The binder covered a patch of β-sheet and its flanking loops on a DUF4249 family protein from Bacteroidota. The strands presented methionine and tryptophan side chains beside charged and polar ones, while the loops added several aromatic rings. The binder itself was a helical miniprotein of 73 residues. All structures and outcomes described here were computed, and none has been tested at the bench.

Target sequence: MIRTYLIPAFTAFAAFALASCDNTLDVTADFERIPVVYGIVNPKSDTQYVRVGRSYLGADGPVGGMNHPDSLYYPNLVVELRATGPAGAEIFKQLYAETTDIPKDSGLFTSVGHRVYRLVLPGFSQNPNRTDYTYEITLRESPGSAIFARSSTPCVDSIRLKQPSYFGLQKLSIASKNGYLIQWNQTKNARIYQGYVDFRYMEMAYGSIQDSVQRVIRFRLPYITGGSLVGGTSIVSTTLDYRGFYNFLRASIPAAPLGTIRWFRGMDLYLSAGSDALATYISVSQPSNSINQDPPFFTNITDGAGIFASKTNIFKPYLGLSNTSLDSLGNSNLTCALQFGRASAGDTCACGPQRTWDRCF

Starting binder sequence: SFFDEFDDIEDFYEYLKKKYGKDFIKEFIYFSQQFDEEELFEALKKLSEEEFEELLEEFGDEGEEVLEYFLER

Predicted starting complex, target first:
């Protein structure tokens, strides 16, 4: 109830704050222009990217800058990455190069608001020492200028998956008293873990495989904050709980139309690990329960906005279900109405005493 | 059984290849979740040498070891 009123009251309060702020102070004077930096050091790639733009920071914060006609980028920007070892020795220092051919996965950039800078570090993804360095990005407005923005991050290590085993075809025993435990080692330089499980199925009219449709739904794992940044053999875990996961399937998959059968096709595990700056950003960006505080703002860019951090991921595709879990998918009161067939048998619908495949319609 | 939708394993492969083209092998792996161990072994024997090599590539450098362990146990 109180949160429902906050949006209108916040808008009205912000309007009063804008009126009380000296917005006329800078009508003919400079708005403060700040860099907006977004970069993620990726241990799995020899190519690193950073996005850099310019925003206006007036009395209203960064949101108010969009009304100004000035350039939203730095035309002569020098972007440099410096890596230092644990004793402070410089390992390397290299310049990013601006790129205009943005990869398809970064197509949200505008050439007016943000520029993409690319750095090739041959052998970086295979360098075991990359997690020992501190990576500092620095920005200069032109060659020879003073540094006007900087940030640093470690590089997170690779995630070592323990369960399911990364190797081979794994069948998960989710339909058990304790559910299935997903486990990995604490990852060096990682503070936060997040992930999901994609559940894949096929749906078809009985006897009409040629018109079948594949479907995917995503079960999001809870965020997990790690206690240690040093890595090692300590275990981080989360549970695919039987009732929790099967209720998710029930809630996420529409009831099957008459004459429809579904077939389980597998699950994919996606798991990511993020550095301390990412954990802080996520923590600060969550909704506040305090009414009397302005929304928090986090950046680790000196005299700027945005984030410079490190993240990695693993992907374990082709996860199966144990025979008991497949049987439960087809037969359990939780999911029997979804009309899943059983492993290897194509069994009749057994969604309780009232149904079989032929009789579920 | 899922395979009741097909006359035999070759019809299943023809279906996969026609529908999924270049993604045939990825789809084979996902559909193999419906196989028991003996069915999986028989299905793997029907792959061409090229297709089997493509399957191993989906598991990276360790794919051949993993598949050999699974099949040779």
């Amino acid at each position: 109830m109180i949160r429902t009123y906050l949006i209108p009251a916040f808008t009205a309060f912000a309007a009063f704050a804008l009126a009380s702020c000296d917005n006329t102070l800078d009508v003919t004077a400079d708005f403060e222009r700040i860099p907006v930096v977004y970069g993620i050091v990726n241990p799995k790639s020899d190519t690193q990217y950073v996005r850099v733009g310019r925003s206006y920071l007036g009395a209203d914060g960064p949101v108010g800058g969009m009304n100004h006609p000035d350039s939203l980028y730095y035309p002569n920007l020098v972007v440099e990455l410096r890596a230092t070892g644990p004793a402070g020795a410089e390992i390397f220092k290299q310049l990013y190069a601006e790129t205009t051919d943005i990869p398809k996965d970064s197509g949200l950039f505008t050439s007016v608001g943000h520029r993409v800078y690319r750095l090739v570090l041959p052998g970086f993804s295979q360098n075991p020492n990359r997690t020992d360095y501190t990576y500092e990005i620095t920005l200069r407005e032109s060659p020879g200028s003073a540094i006007f923005a900087r940030s640093s991050t470690p590089c997170v290590d690779s995630i070592r998956l323990k369960q399911p085993s990364y190797f081979g075809l794994q069948k998960l025993s989710i339909a058990s008293k304790n559910g299935y435990l997903i486990q990995w080692n604490q990852t060096k330089n990682a503070r936060i873990y997040q992930g999901y499980v994609d559940f894949r199925y096929m749906e078809m009219a009985y006897g009409s495989i040629q018109d079948s449709v594949q479907r995917v739904i995503r079960f999001r794992l809870p965020y997990i904050t790690g206690g240690s940044l040093v890595g090692g053999t300590s275990i981080v875990s989360t549970t695919l709980d039987y009732r929790g996961f099967y209720n998710f399937l029930r809630a996420s998959i529409p009831a099957a139309p008459l004459g429809t059968i579904r077939w389980f096709r597998g699950m994919d595990l996606y798991l990511s690990a993020g550095s301390d700056a990412l954990a802080t950003y996520i923590s600060v960006s969550q909704p506040s329960n305090s009414i009397n505080q302005d929304p928090p703002f986090f950046t680790n860019i000196t005299d700027g906005a945005g984030i410079f951090a490190s993240k990695t991921n693993i992907f374990k595709p082709y996860l199966g279900l144990s025979n008991t879990s497949l049987d439960s998918l087809g037969n359990s009161n939780l999911t029997c109405a979804l009309q899943f067939g059983r492993a290897s048998a194509g069994d009749t619908c057994a969604c309780g005493p009232q149904r079989t495949w032929d009789r579920c319609f | 059984s899922f395979f009741d939708e097909f006359d035999d394993i070759e019809d299943f492969y023809e279906y996969l290849k026609k529908k999924y083209g270049k993604d045939f092998i990825k789809e084979f792996i996902y559909f193999s979740q419906q196989f028991d161990e003996e069915e999986l072994f028989e299905a793997l024997k029907k792959l061409s040498e090229e297709e089997f090599e493509e399957l191993l590539e989906e598991f990276g450098d360790e794919g051949e070891e993993v598949l050999e362990y699974f099949l040779e146990r």

In the starting model, the binder's second helix lay against target R200, R265 and Y318, its N-terminal loop met M202, M204, I209 and W263, and its last helix reached F167. Throughout, residues numbered up to 73 are the binder's, and higher numbers are the target's.

The first variant, F59D, was far less likely to bind than the starting design, by the model. F59, in the fourth helix, had rested against target Y318, and with aspartate there the binder could not be placed reliably. A small charged group is probably a poor substitute for a ring beside a tyrosine.

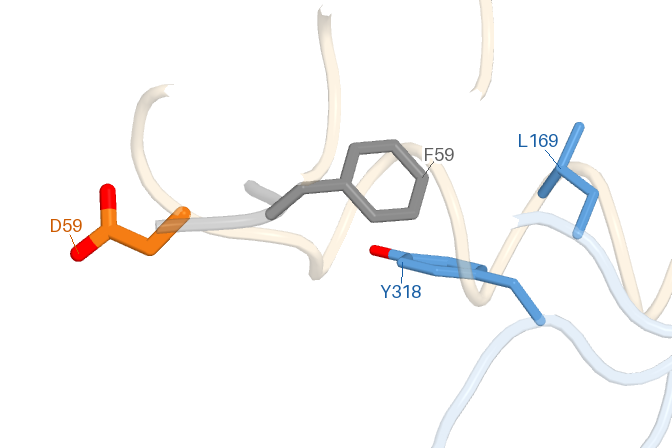
F59D overlaid on the earlier pose, with the old side chain in gray, the new one in orange and target L169 and Y318 in blue. In every panel, a dashed line is a polar contact in that particular model; only those that persist from model to model count as bonds in the text.

F31L reduced predicted binding. From the second helix, F31 had lain against target M202 and R265, whereas leucine only grazed R265. Hydrophobicity alone seemed insufficient where a broad ring could span both side chains.

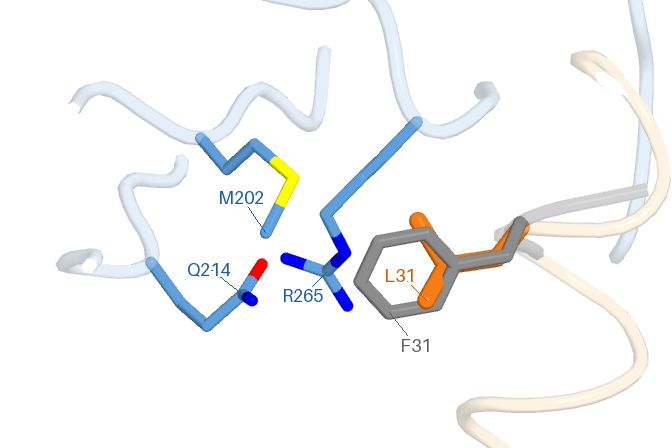
F31L beside target M202, Q214 and R265.

With E39H/E62R, predicted binding was essentially unchanged. Position 39, in the third helix, made no lasting target contact as either residue. In the fifth helix, arginine at 62 leaned on target F167, which glutamate had only brushed, but this brought no evident benefit.

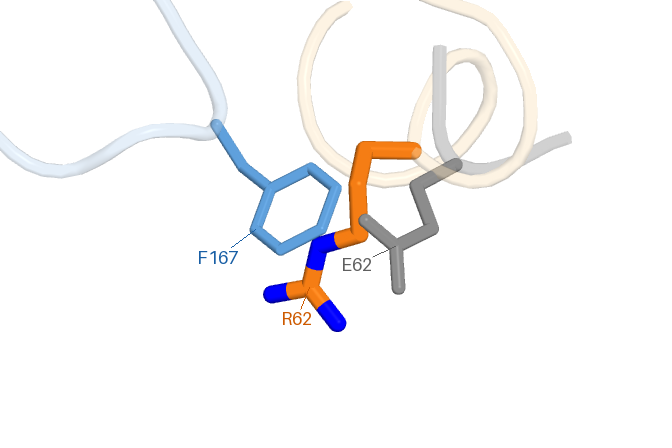
E62R beside target F167.

F31Y/F59Q ranked far lower. The model no longer settled on a binding arrangement after the changes to the two phenylalanines that had met target M202, R265 and Y318. Either the added hydroxyl at 31 or the lost ring at 59 could have been responsible.

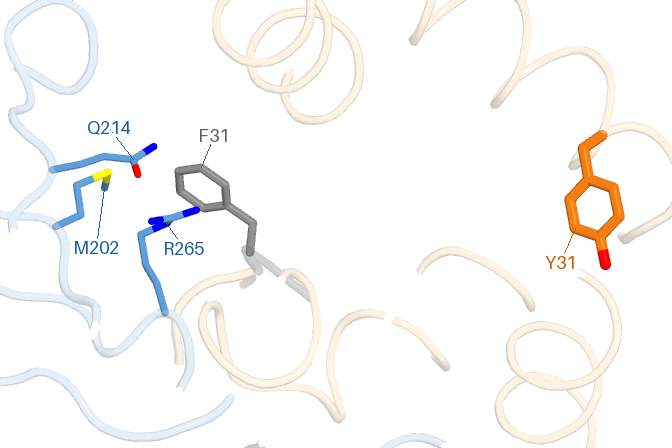
F31Y overlaid on the earlier pose, near target M202, Q214 and R265.

S1Q/E27W was expected to be a much weaker binder, and its placement was uncertain. S1 had merely skimmed target W263, but E27, in the second helix, had formed a hydrogen bond with Q214 and a salt bridge with R265. Tryptophan cannot replace that charge pairing, making it the likelier cause, although neither mutation was tested alone.

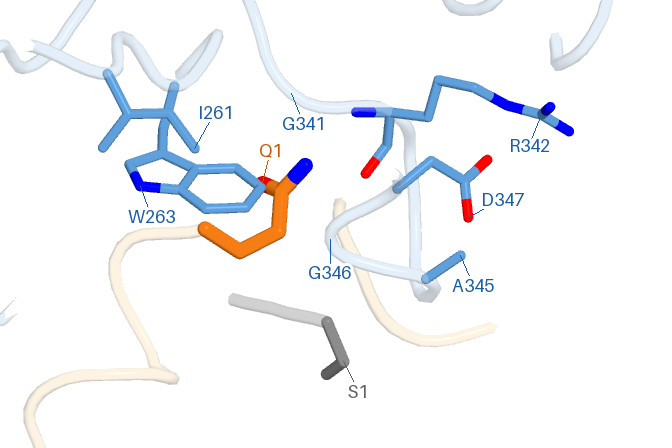
S1Q overlaid on the earlier pose, near target I261, W263 and G346.

Predicted binding fell with F6W/F31E, which also lacked a dependable modelled complex. F6, in the N-terminal loop, had been in slight contact with target I209. Glutamate at 31 might have paired with R265, but it sacrificed the ring that covered M202. Its effect could not be separated from that of the bulkier residue at 6.

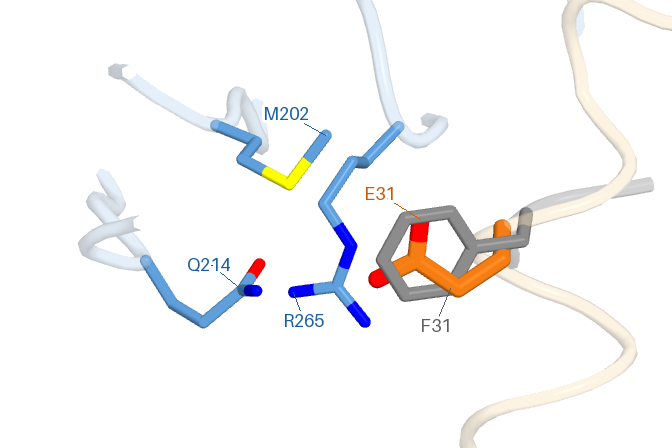
F31E beside target M202, Q214 and R265.

S1G ranked about level with the starting design. Glycine, like serine, only brushed target W263, and a new contact between binder E5 and target G207 made no apparent difference.

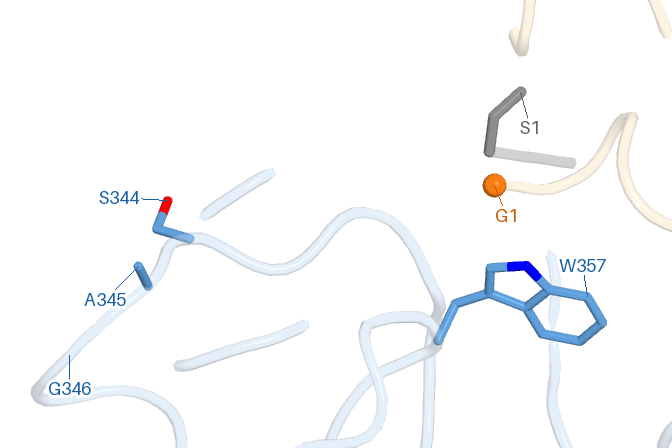
S1G near target S344, A345, G346 and W357.

For F31R/E58I, the model made binding far less likely and found no convincing placement. Arginine at 31 would have brought positive charge up against target R265, while isoleucine at 58, in the fourth helix, could not keep the glutamate's hydrogen bond to Y318. Both may have contributed.

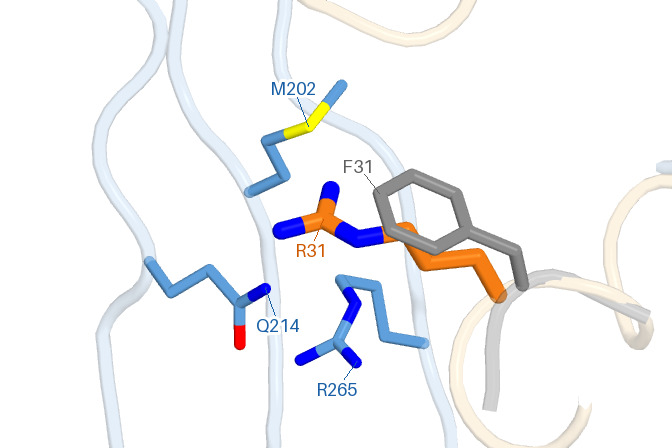
F31R overlaid on the earlier pose, near target M202, Q214 and R265.

Y30R/F59E sharply reduced predicted binding and left the arrangement unresolved. Y30, in the second helix, had hydrogen-bonded to target R200 and D268 while lying against both, as well as R265 and Y318. An arginine between two target arginines would plausibly be repelled, but this variant also removed the F59 ring from Y318.

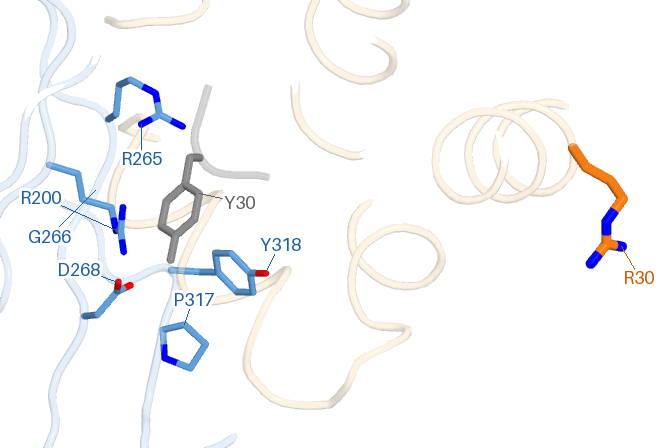
Y30R overlaid on the earlier pose, among target R200, R265, D268 and Y318.

K19S left predicted binding much as it was. The lysine, in the first helix, had hydrogen-bonded to the backbone and side chain of target S212, and serine kept no persistent contact. Such bonds may be worth little when water can replace them. The starting design remained the best design so far.

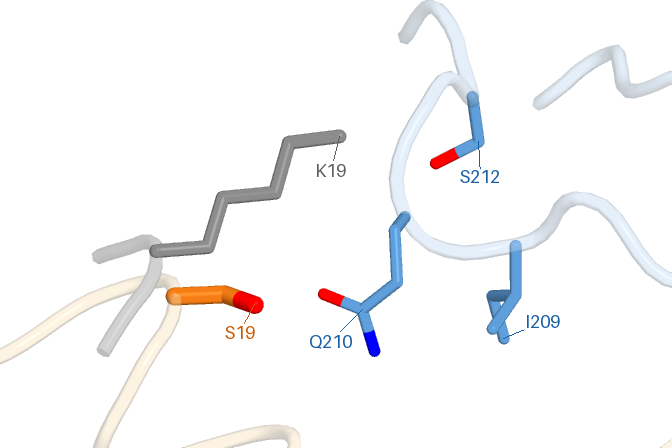
K19S beside target I209, Q210 and S212.

E5Y/E65D ranked higher and became the best design so far. In the N-terminal loop, E5 had touched only target M204, whereas tyrosine also reached I209 and W263, a nonpolar cluster well suited to a ring. In the fifth helix, D65 settled against F167, where glutamate had made no regular contact. Either gain, or both, could explain the result.

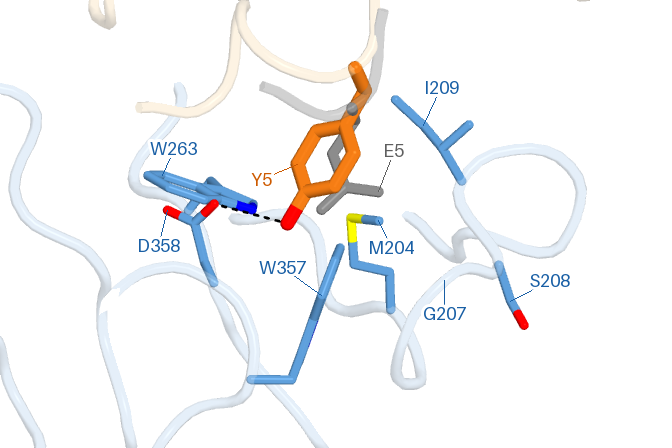
E5Y among target M204, I209 and W263.

Built on that design, Y5F/Y15Q was expected to be a weaker binder. F5 kept target W263 but exchanged M204 and I209 for Y206, I261 and a backbone hydrogen bond with G207. In the first helix, Q15 still touched I209 and made backbone hydrogen bonds, but lost the tyrosine's packing against Q210 and its bond to S212. Binder F6 and F12 gained contacts, while F2 left I209 and D65 left F167. The rearranged interface apparently fitted less well, though neither mutation could be singled out.

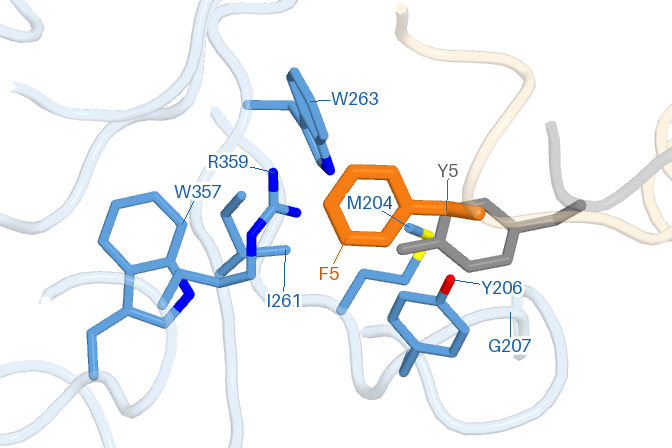
Y5F near target M204, Y206, G207, I261 and W263.

F2A/D65Y ranked far below the best design so far, with no trustworthy structure for the complex. F2, in the N-terminal loop, had covered target M202, I209 and W263, much more surface than alanine could reach. That loss was a plausible cause, although tyrosine at 65 might also have disturbed the fit against F167.

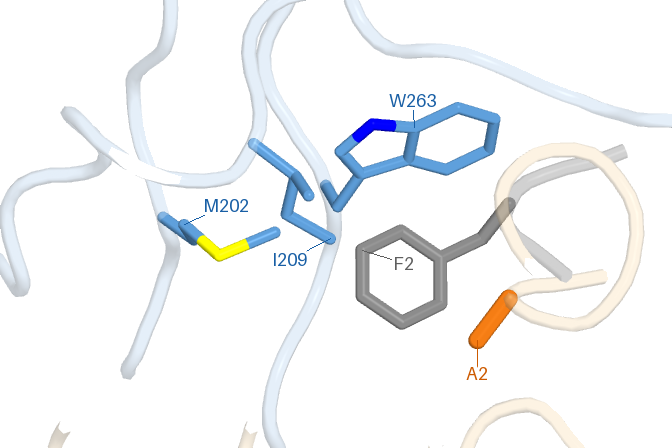
F2A beside target M202, I209 and W263.

E62D improved predicted binding and was carried forward with E5Y/E65D. In the preceding design, E62 had come to lie against target Y166 and form a salt bridge with K316. Aspartate did the same, so the contacts did not explain the gain. Its shorter side chain may have held the arrangement with less flexibility.

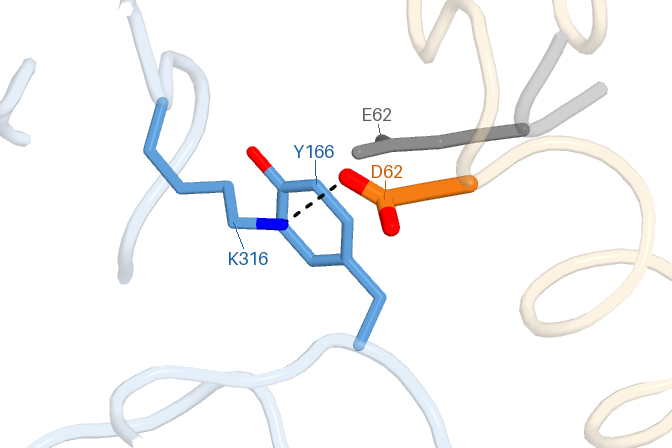
E62D beside target Y166 and K316.

Y15W/Q34L was less likely to bind than this new best, by the model. W15 kept target I209 but lost Q210 and the hydrogen bond to S212. In the second helix, L34 still touched W263 but lacked the glutamine's bond to the F264 backbone. Farther away, D62 gained F167 but lost its salt bridge with K316, and F59 and V66 parted from Y166. The missing polar contacts may have mattered at either mutated site.

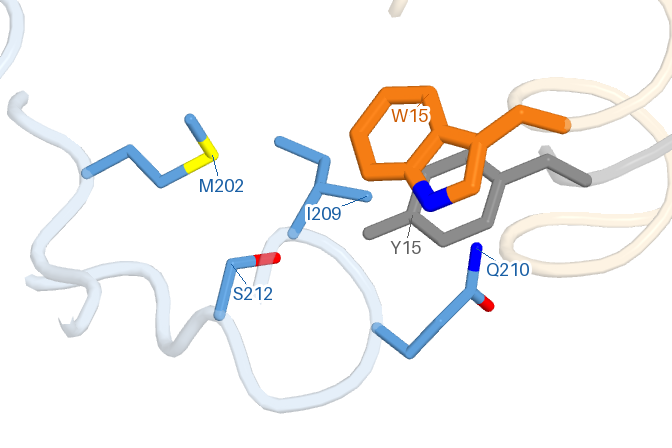
Y15W near target M202, I209, Q210 and S212.

Q33N made no clear difference to predicted binding and was not kept. Q33, in the second helix, had lain along target F264, R265 and G266 and hydrogen-bonded to the Y318 backbone. The shorter asparagine touched F264 and G320 instead. Binder K19 also lost a bond to S212, and Q34 its contact with W263, at no evident cost.

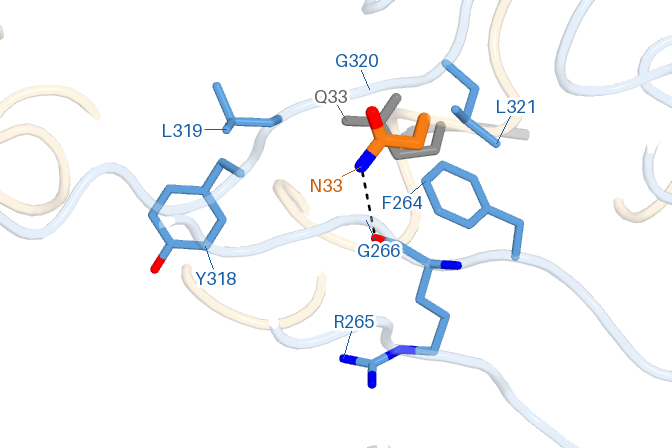
Q33N beside target F264, R265, G266, Y318 and G320.

Q33N/Y69F was expected to be a stronger binder and replaced the best design so far. N33 now hydrogen-bonded to the backbone of target R265 and touched G320. In the fifth helix, Y69 had rested on G168, and phenylalanine extended that contact to L169, although binder Q34 lost W263 and V66 lost Y166. Since Q33N alone had been neutral, the gain pointed to Y69F, by itself or in concert with N33. A ring without a hydroxyl may sit more comfortably against leucine.

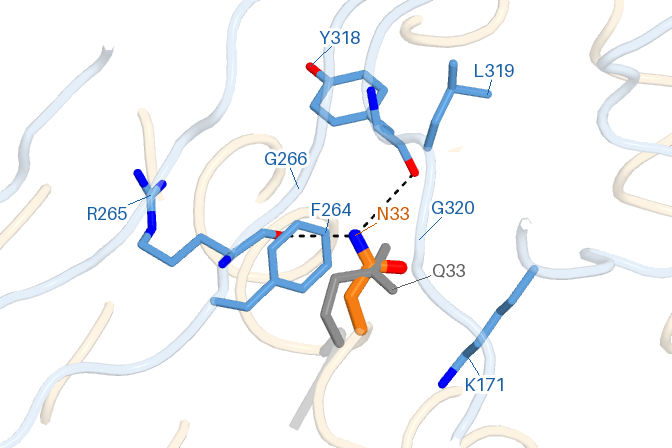
Q33N near target F264, R265, Y318 and G320.

This variant was the best overall. It carried E5Y/Q33N/E62D/E65D/Y69F, had a confidently modelled interface and ranked far above the starting design.

Final binder sequence: SFFDYFDDIEDFYEYLKKKYGKDFIKEFIYFSNQFDEEELFEALKKLSEEEFEELLEEFGDDGEDVLEFFLER

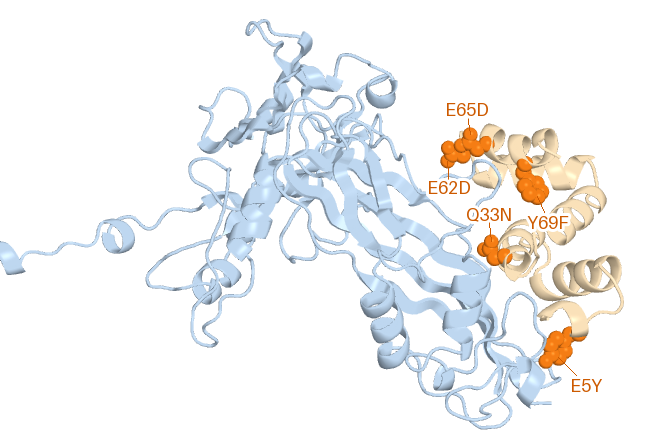
The final complex, with the target in pale blue, the binder in pale orange and the side chains that differ from the start as orange spheres.

The predictions favored a binder that laid aromatic rings across this surface. The firmest evidence, from single mutations, was for F31 against target M202 and R265 and for F59 against Y318. Variants with paired mutations also supported F2 and Y5 over the M202, M204, I209 and W263 cluster, and F69 against G168 and L169.

Around these rings, the favored designs matched the target's polar groups: Y30 with R200 and D268, E27 with Q214 and R265, Y15 with S212, Q34 with the F264 backbone and E58 with Y318, though none of these was tested in isolation. Short acidic side chains suited the last helix, with D62 beside Y166 and K316 and, less certainly, D65 against F167. Positions 1, 19, 33 and 39 tolerated the substitutions tried. The predictions argued against shrinking the central rings or replacing them with charged or polar groups, and more tentatively against placing arginine beside R200 and R265 or trading hydrogen-bonding side chains for nonpolar bulk.